# Fitting a nanobody to a Bacillales antibiotic biosynthesis monooxygenase

The site on this target, an antibiotic biosynthesis monooxygenase from Bacillales, posed a problem of mixed chemistry. Its helices and strands placed acidic and basic side chains beside small nonpolar ones, so a binder had to cover greasy surface without stranding charges away from water.

Target sequence: MESIVITAILKPKENMADQLLTELNKVLEASRAEAGCLNYVLHQSIEDDTFVLHETWKDKGALESHVASQHYQEYRANTADLVARREVFKLKTV

Starting nanobody (VHH): QVQLQESGGGLVQAGGSLRLSCAASGNTSSIDDMGWYRQAPGKEREFVAAILWSGRITYADSVKGRFTISRDNAKNTVYLQMNSLKPEDTAVYYCASLEDNYWGQGTQVTVSS

Predicted starting complex, target first:
């Protein structure tokens, strides 16, 4: 069993943090409902408006189902103009 | 990093076809899952189609049956074949990575009635 850990770092554009948070909460709710989602937690930096998602997916198939989902694809479309920087790390526990 | 460049847009009559291309350059090992999005004037950007590294494909309901996404890994290129075009398909089409934040500059598609 190979769970997949994701850390996604999202820096909002100037004045877009509230709108970005709204979209992140939508995708967070839908993602937690996926059968293959073991963990999905949203954090915000205490030093600036940067958001961090920490996710754990059951396996590679679960992650693929997430990325293929309507809620994920809508989230990417709806946040395209809200995010200045987005970095995603696919991680394995060592 | 990765640069994405779309091509193949243009003006076409309703019922016509266009084929869009998205060529990736740079550190292409980071471009696993790719998609097409579009944005019409005055509207929000919307999902069109995605092709995952596994070969899994998804389409927005509005284009299913008319558009086909495909990939040529040897050329680091993703394609969008658009058939039976409607005026409602008029938009700037963007290719993008699904996980990272790589976006092309967009290519205009205009469908006249």
């Amino acid at each position: 069993m190979e769970s997949i850990v994701i850390t996604a770092i999202l820096k909002p554009k100037e004045n877009m943090a509230d709108q970005l948070l709204t979209e992140l909460n939508k995708v967070l709710e839908a993602s937690r409902a996926e059968a293959g989602c073991l963990n999905y937690v949203l954090h915000q930096s205490i030093e600036d408006d940067t958001f961090v998602l920490h996710e754990t997916w059951k396996d590679k198939g679960a992650l693929e189902s997430h990325v293929a989902s309507q809620h994920y694809q809508e989230y990417r479309a709806n946040t395209a103009d809200l995010v200045a920087r987005r970095e995603v790390f696919k991680l394995k526990t060592v | 990093q990765v640069q994405l460049q779309e091509s193949g847009g243009g003006l076409v009559q309703a019922g016509g076809s266009l084929r869009l291309s998205c060529a990736a350059s740079g550190n292409t090992s980071s471009i696993d899952d790719m998609g097409w999005y579009r944005q019409a004037p005055g509207k929000e950007r919307e999902f069109v189609a995605a092709i995952l590294w596994s070969g899994r494909i998804t389409y927005a309901d509005s284009v299913k049956g008319r558009f086909t996404i495909s990939r040529d890994n040897a050329k680091n290129t993703v394609y969008l074949q658009m058939n039976s075009l409607k005026p409602e398909d008029t938009a700037v089409y963007y290719c993008a990575s699904l996980e990272d934040n790589y976006w092309g500059q967009g290519t205009q598609v205009t469908v006249s009635s």

All structures and outcomes here were computed rather than measured, with each design judged at its predicted interface. Residues are numbered sequentially along each chain, not by an antibody scheme. Every mutation was made in the binder, starting from the best design so far, called the baseline.

## 1. L98E

In CDR3, L98 lay against target V67 and made backbone hydrogen bonds with target Y72 and R76. With L98E, predicted target engagement improved, and this design became the baseline.

Glutamate kept all three contacts, while in CDR2, L52 reached target A68 and S54 gained a backbone hydrogen bond with target E64. An acid may have suited the surroundings of target R76, although no salt bridge appeared.

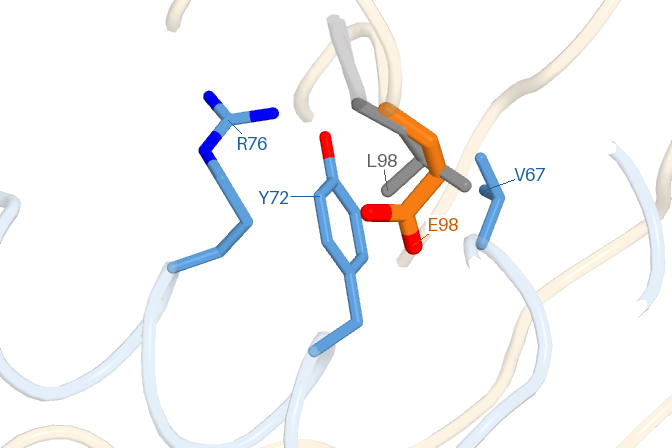
L98E beside target V67, Y72 and R76, with the old side chain gray, the new one orange and target residues blue. The close-ups each come from a single predicted structure, whose polar contacts are dashed; the discussion ignores those that don't recur across predictions.

## 2. R56N and E98D

R56 in CDR2 rested on target E64 and A68, and E98 contacted target V67, Y72 and R76. Per the model, R56N with E98D probably impaired recognition.

N56 hydrogen-bonded to target E64. D98 traded its old partners for a backbone bond with target R86 and a salt bridge with target K90, and binder D100 lost its backbone bond with target R76. The shorter acid may have shifted the loop, but neither mutation was tested alone.

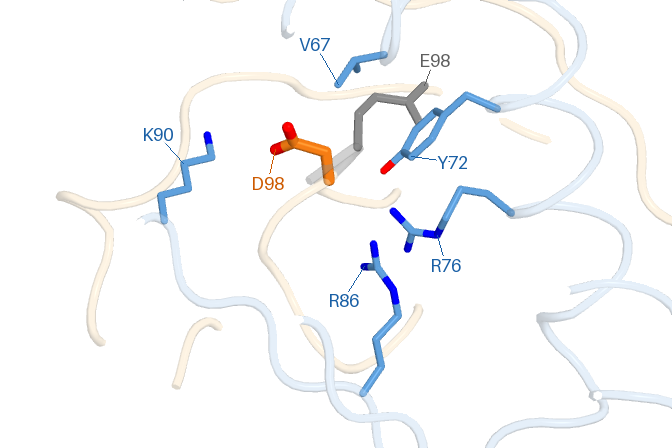
E98D with target V67, Y72, R76, R86 and K90.

## 3. S97K

S97 in CDR3 formed a backbone hydrogen bond with target R76. For predicted binding, S97K was very harmful.

Lysine lost that bond and found no lasting partner. A long cation probably fitted poorly so near a target arginine.

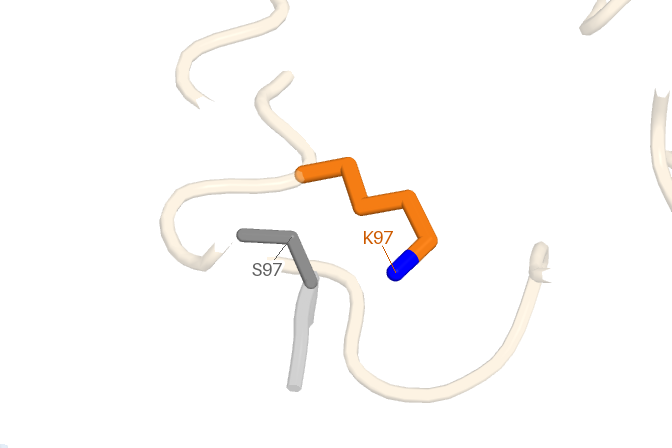
S97K, with no target residue near enough to draw.

## 4. D33S and D100Y

D33 in CDR1 only grazed target V67, while D100 in CDR3 made backbone bonds with target R76 and R86. Together, D33S and D100Y improved modelled engagement, and both were carried forward.

S33 had no stable contact. Y100 kept both bonds and laid its ring against target V88 and K90. That extra packing was a plausible cause, though removing either acid could also have helped.

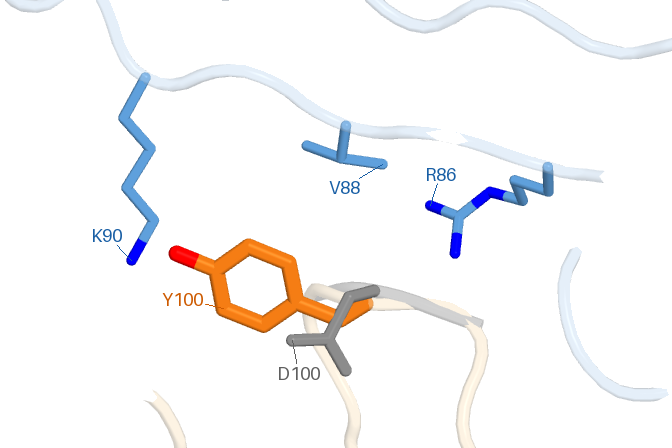
D100Y with target R86, V88 and K90.

## 5. S54R and R56M

In CDR2, S54 held target E64 through backbone and side-chain hydrogen bonds, and R56 leaned on target A68. According to the model, S54R with R56M probably impaired recognition severely.

The binder could not be placed reliably, so its contacts were unreadable. Arginine may have been too large for the serine's place.

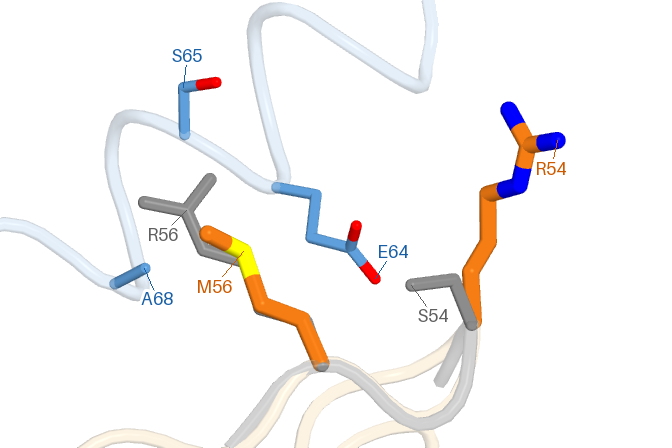
S54R and R56M, laid onto the earlier design's pose, with target E64, S65 and A68.

## 6. R56L

R56, the CDR2 residue against target A68, was changed alone to leucine. The mutation was predicted to harm binding.

L56 only brushed target E64 and A68, and a salt bridge gained between binder D32 and target K90 did not compensate. Leucine probably lacked the reach of arginine, and perhaps its favorable charge near target E64.

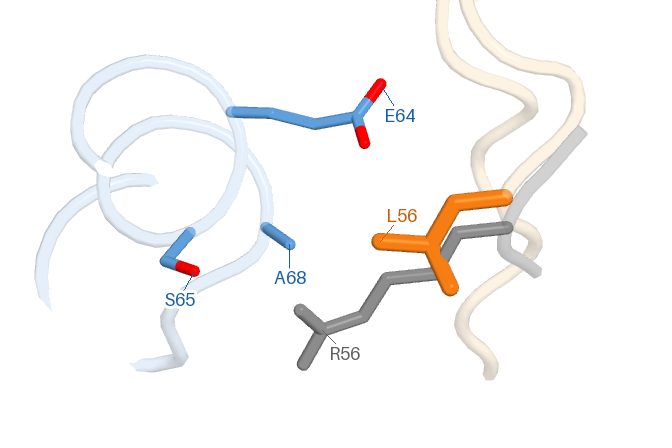
R56L with target E64, S65 and A68.

## 7. S54T

S54T added a methyl group to the CDR2 serine that hydrogen-bonded to target E64. Computed engagement fell far below the baseline.

T54 still touched and hydrogen-bonded to target E64, but the backbone bond was gone. Despite some new contacts elsewhere, binder W53 lost its packing on target E64 and binder L52 moved from target A68 to V67. The branched side chain probably displaced a closely fitted loop.

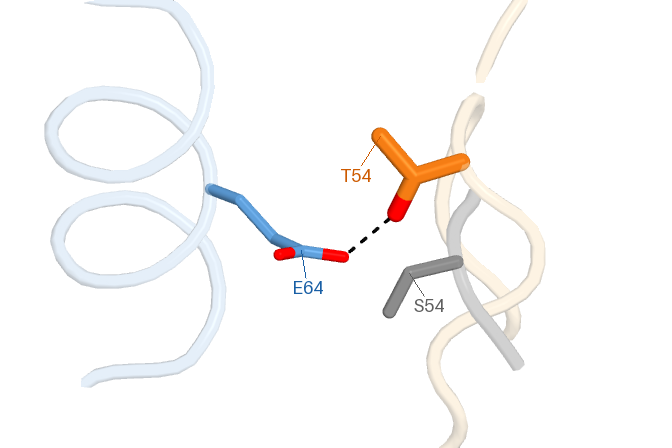
S54T with target E64.

## 8. W53H and E98Q

W53 in CDR2 covered target K60 and E64, hydrogen-bonding to the latter, and E98 contacted target V67, Y72 and R76. Per the model, W53H with E98Q probably weakened recognition.

H53 scarcely reached target E64. Q98 kept its contacts and, along with binder Y37, gained a hydrogen bond to target Q73, while binder T58 lost its own. Losing the broad indole was a likely cost, but could not be separated from losing the charge.

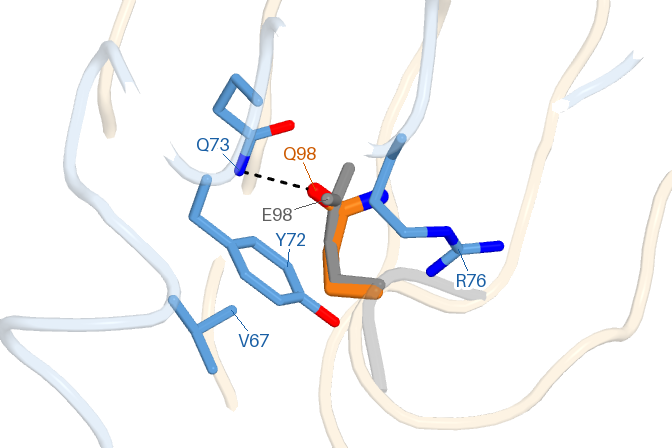
E98Q with target V67, Y72, Q73 and R76.

## 9. R56L and Y100W

R56 touched target A68, while Y100 lay on target V88 and K90 and made backbone bonds with target R76 and R86. For predicted binding, R56L with Y100W was very harmful.

L56 settled on target E64, W100 kept the tyrosine's contacts, and binder E99 came off target V67. Because R56L alone had cost less, tryptophan probably added to the damage, perhaps by crowding its neighbor.

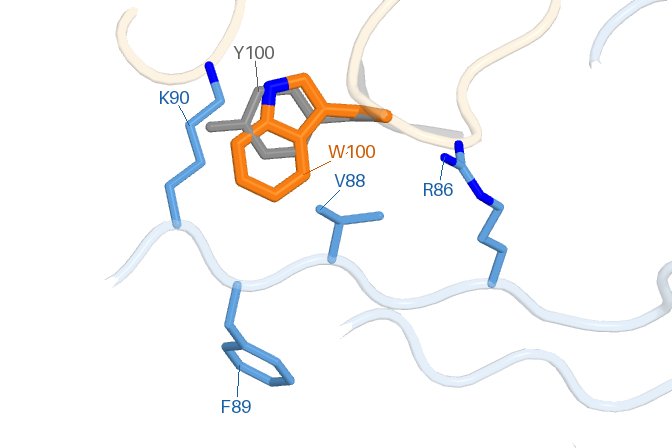
Y100W with target R86, V88, F89 and K90.

## 10. S54H and R56W

S54H and R56W put aromatic rings at the CDR2 positions that had bonded to target E64 and rested on target A68, respectively. Predicted engagement dropped sharply relative to the baseline.

No trustworthy pose emerged, so contacts could not explain the result. Excess bulk at binder position 54 would fit the earlier substitutions there.

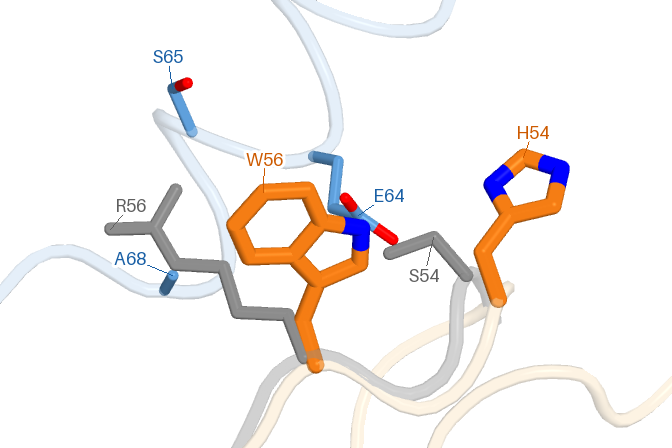
S54H and R56W, laid onto the earlier design's pose, with target E64, S65 and A68.

## 11. R56K and T58L

In CDR2, R56 lay against target A68 and T58 hydrogen-bonded to target Q73. The model indicated that R56K with T58L probably impaired recognition.

K56 only skimmed target E64 and A68. L58, lacking a hydroxyl, gave up the hydrogen bond and packed against target A68. Either loss could have mattered, and positive charge alone did not preserve the arginine's contact.

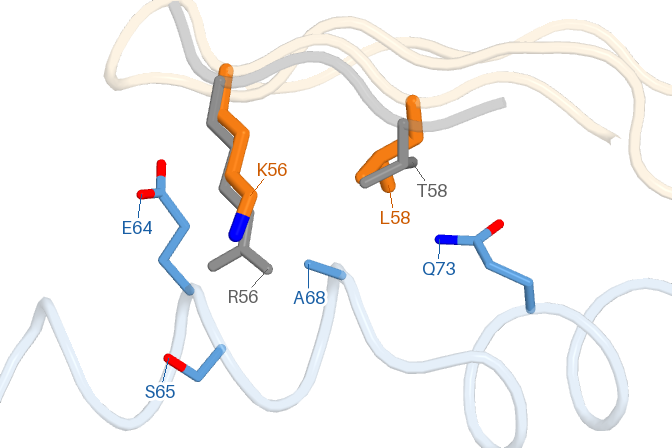
R56K and T58L with target E64, S65, A68 and Q73.

## 12. D32N and S54D

D32 in CDR1 had only a glancing contact with target K60, and S54 was hydrogen-bonded to target E64. D32N with S54D was predicted to harm binding greatly.

N32 hardly met target K90. D54 lost the serine's hydrogen bonds and put a negative charge against target E64, while binder R56 and T58 lost their contacts. Repulsion between the acids probably unsettled CDR2.

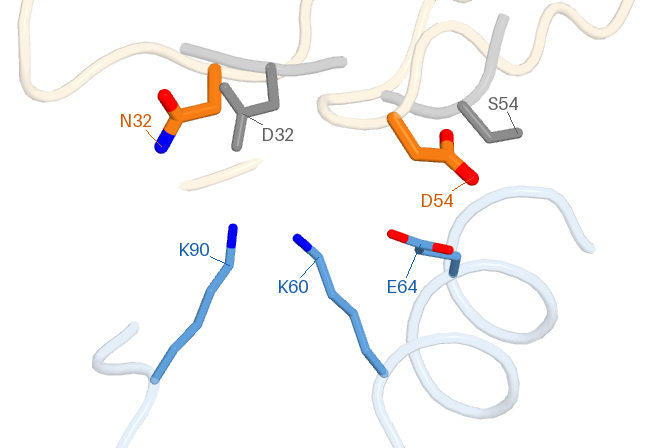
S54D and D32N with target K60, E64 and K90.

## 13. E99L and N101Q

In CDR3, E99 touched target V67 and formed a salt bridge with target K90, while N101 rested on target R86. With E99L and N101Q, computed engagement improved, and both joined the baseline.

L99 nestled among target L63, V88 and K90 and made a backbone bond with target R86. Q101 stayed on target R86, and framework Q39 gained a hydrogen bond to target D81. Covering nonpolar surface may have outweighed the lost salt bridge, although neither mutation was isolated.

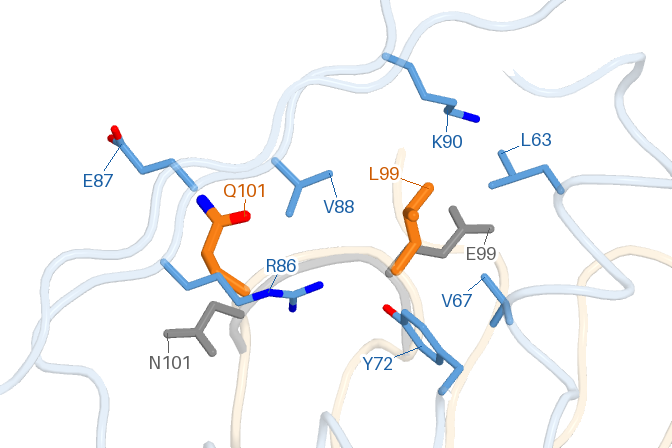
E99L and N101Q with target L63, V67, Y72, R86, E87, V88 and K90.

## 14. L52W and T58H

In CDR2, L52 lay across target E64 and A68, and T58 hydrogen-bonded to target Q73. Per the model, L52W with T58H probably impaired recognition badly.

W52 added contact with target V67, and H58 bonded instead to the backbone of target A68. Binder R56 gained a salt bridge with target E64, but binder W53 came away from target K60 and L63. The larger rings may have pushed the loop out of position.

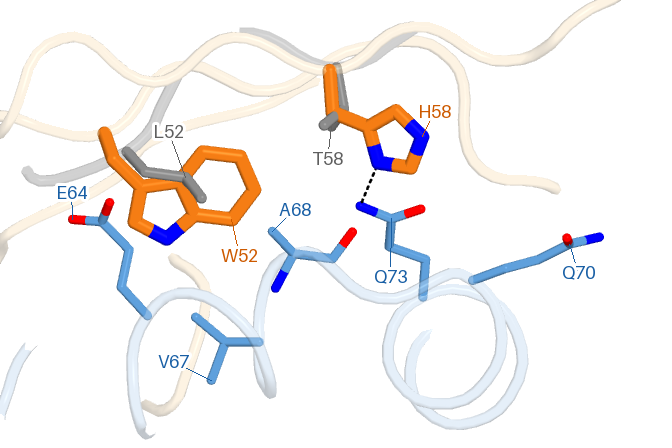
L52W and T58H with target E64, V67, A68, Q70 and Q73.

## 15. A50S

A50 in CDR2 made only faint contact with target Q73. For predicted binding, A50S was essentially inconsequential, and the baseline kept alanine.

S50 remained just as peripheral. Binder T58 lost its bond to target Q73 while binder R56 gained packing on target E64, changes that may have offset each other.

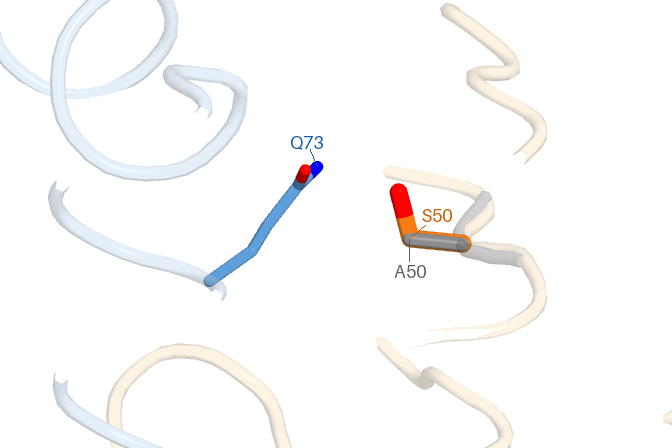
A50S with target Q73.

## 16. Q101R

Q101 in CDR3 lay against target R86. Q101R greatly reduced modelled engagement relative to the baseline.

R101 kept that packing but brought its positive charge close to target R76 and R86. Repulsion was the likely cause, since neutral asparagine and glutamine had both been accommodated.

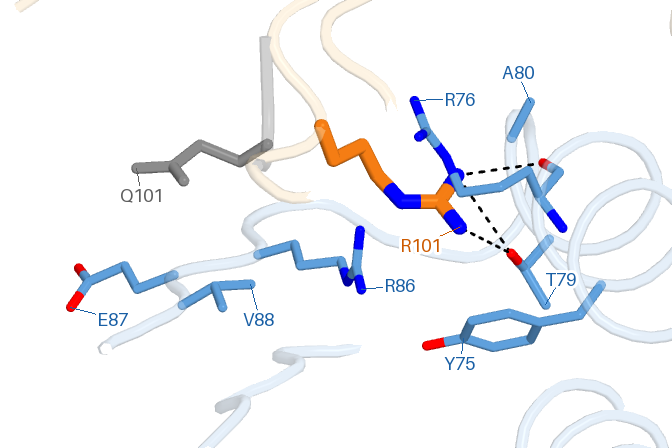
Q101R with target Y75, R76, T79, A80, R86, E87 and V88.

## 17. L99W

L99 in CDR3 sat among target L63, V88 and K90, with a backbone bond to target R86. By the model's estimate, L99W probably damaged recognition severely.

W99 reached target I6 and V67 but left target V88, and binder Y100 lost its backbone bond with target R86. The indole was probably too bulky to let the loop lie properly along the target strand.

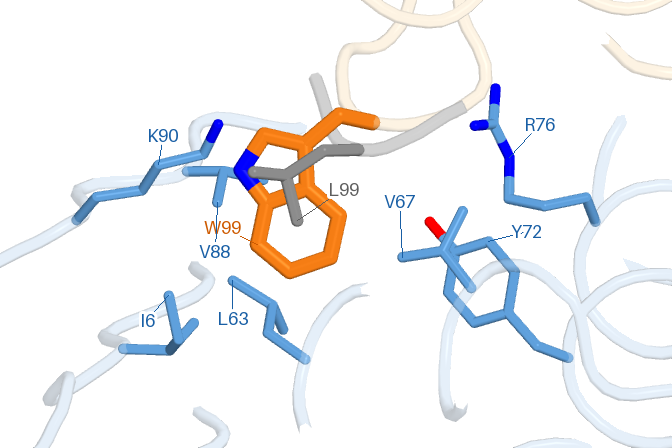
L99W with target I6, L63, V67, Y72, R76, V88 and K90.

## 18. S97R and L99N

S97 made a backbone bond with target R76, and L99 covered target L63, V88 and K90. For expected binding, S97R with L99N was very harmful.

R97 kept its backbone bond, but N99 offered only a hydrogen bond to target K90, and binder Y100 lost its bond with target R86. Lost nonpolar packing and an added cation near target R76 may both have contributed.

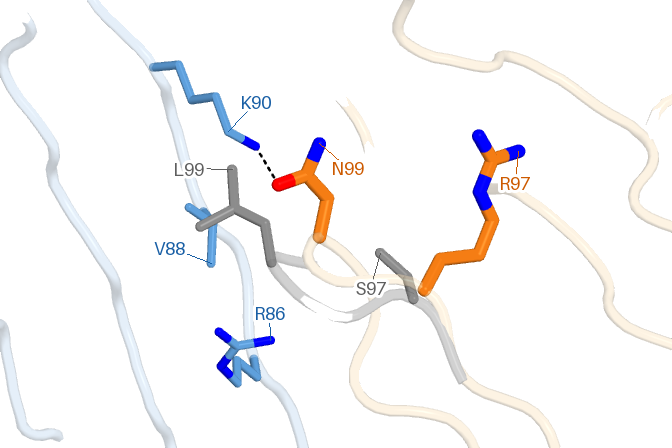
L99N and S97R, with the old binder laid onto the new pose, beside target R86, V88 and K90.

## The resulting binder

Design 13 was the best overall, carrying D33S, L98E, E99L, D100Y and N101Q. It was predicted to bind far better than the starting nanobody, and its interface was modelled with confidence.

Final sequence: QVQLQESGGGLVQAGGSLRLSCAASGNTSSIDSMGWYRQAPGKEREFVAAILWSGRITYADSVKGRFTISRDNAKNTVYLQMNSLKPEDTAVYYCASELYQYWGQGTQVTVSS

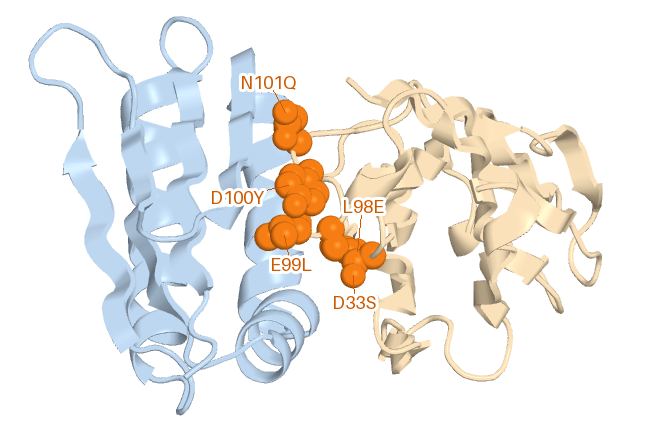
The whole final complex, with the target pale blue, the binder pale orange and side chains that differ from the start as orange spheres.

## What this target wants from a binder

In CDR3, the predictions favored backbone hydrogen bonds with target Y72, R76 and R86, supported by a small serine at binder position 97, glutamate at 98 and a neutral amide at 101. Leucine at 99 and tyrosine at 100 covered the patch around target L63 and V88, although each arrived alongside another mutation.

In CDR2, they favored the original residues, most clearly S54 against target E64, where even threonine was costly. Binder L52, W53 and R56 supplied packing, and T58 hydrogen-bonded to target Q73. Framework Y37, Q39, R45, F47 and W103 contacted the target between Q73 and D81, but were never varied.

The predictions disfavored cations at binder positions 97 and 101, tryptophan at 99 or 100, leucine at 56, and designs with branching, bulk or acid at 54. New contacts generally did not pay when neighboring residues lost their backbone bonds or packing.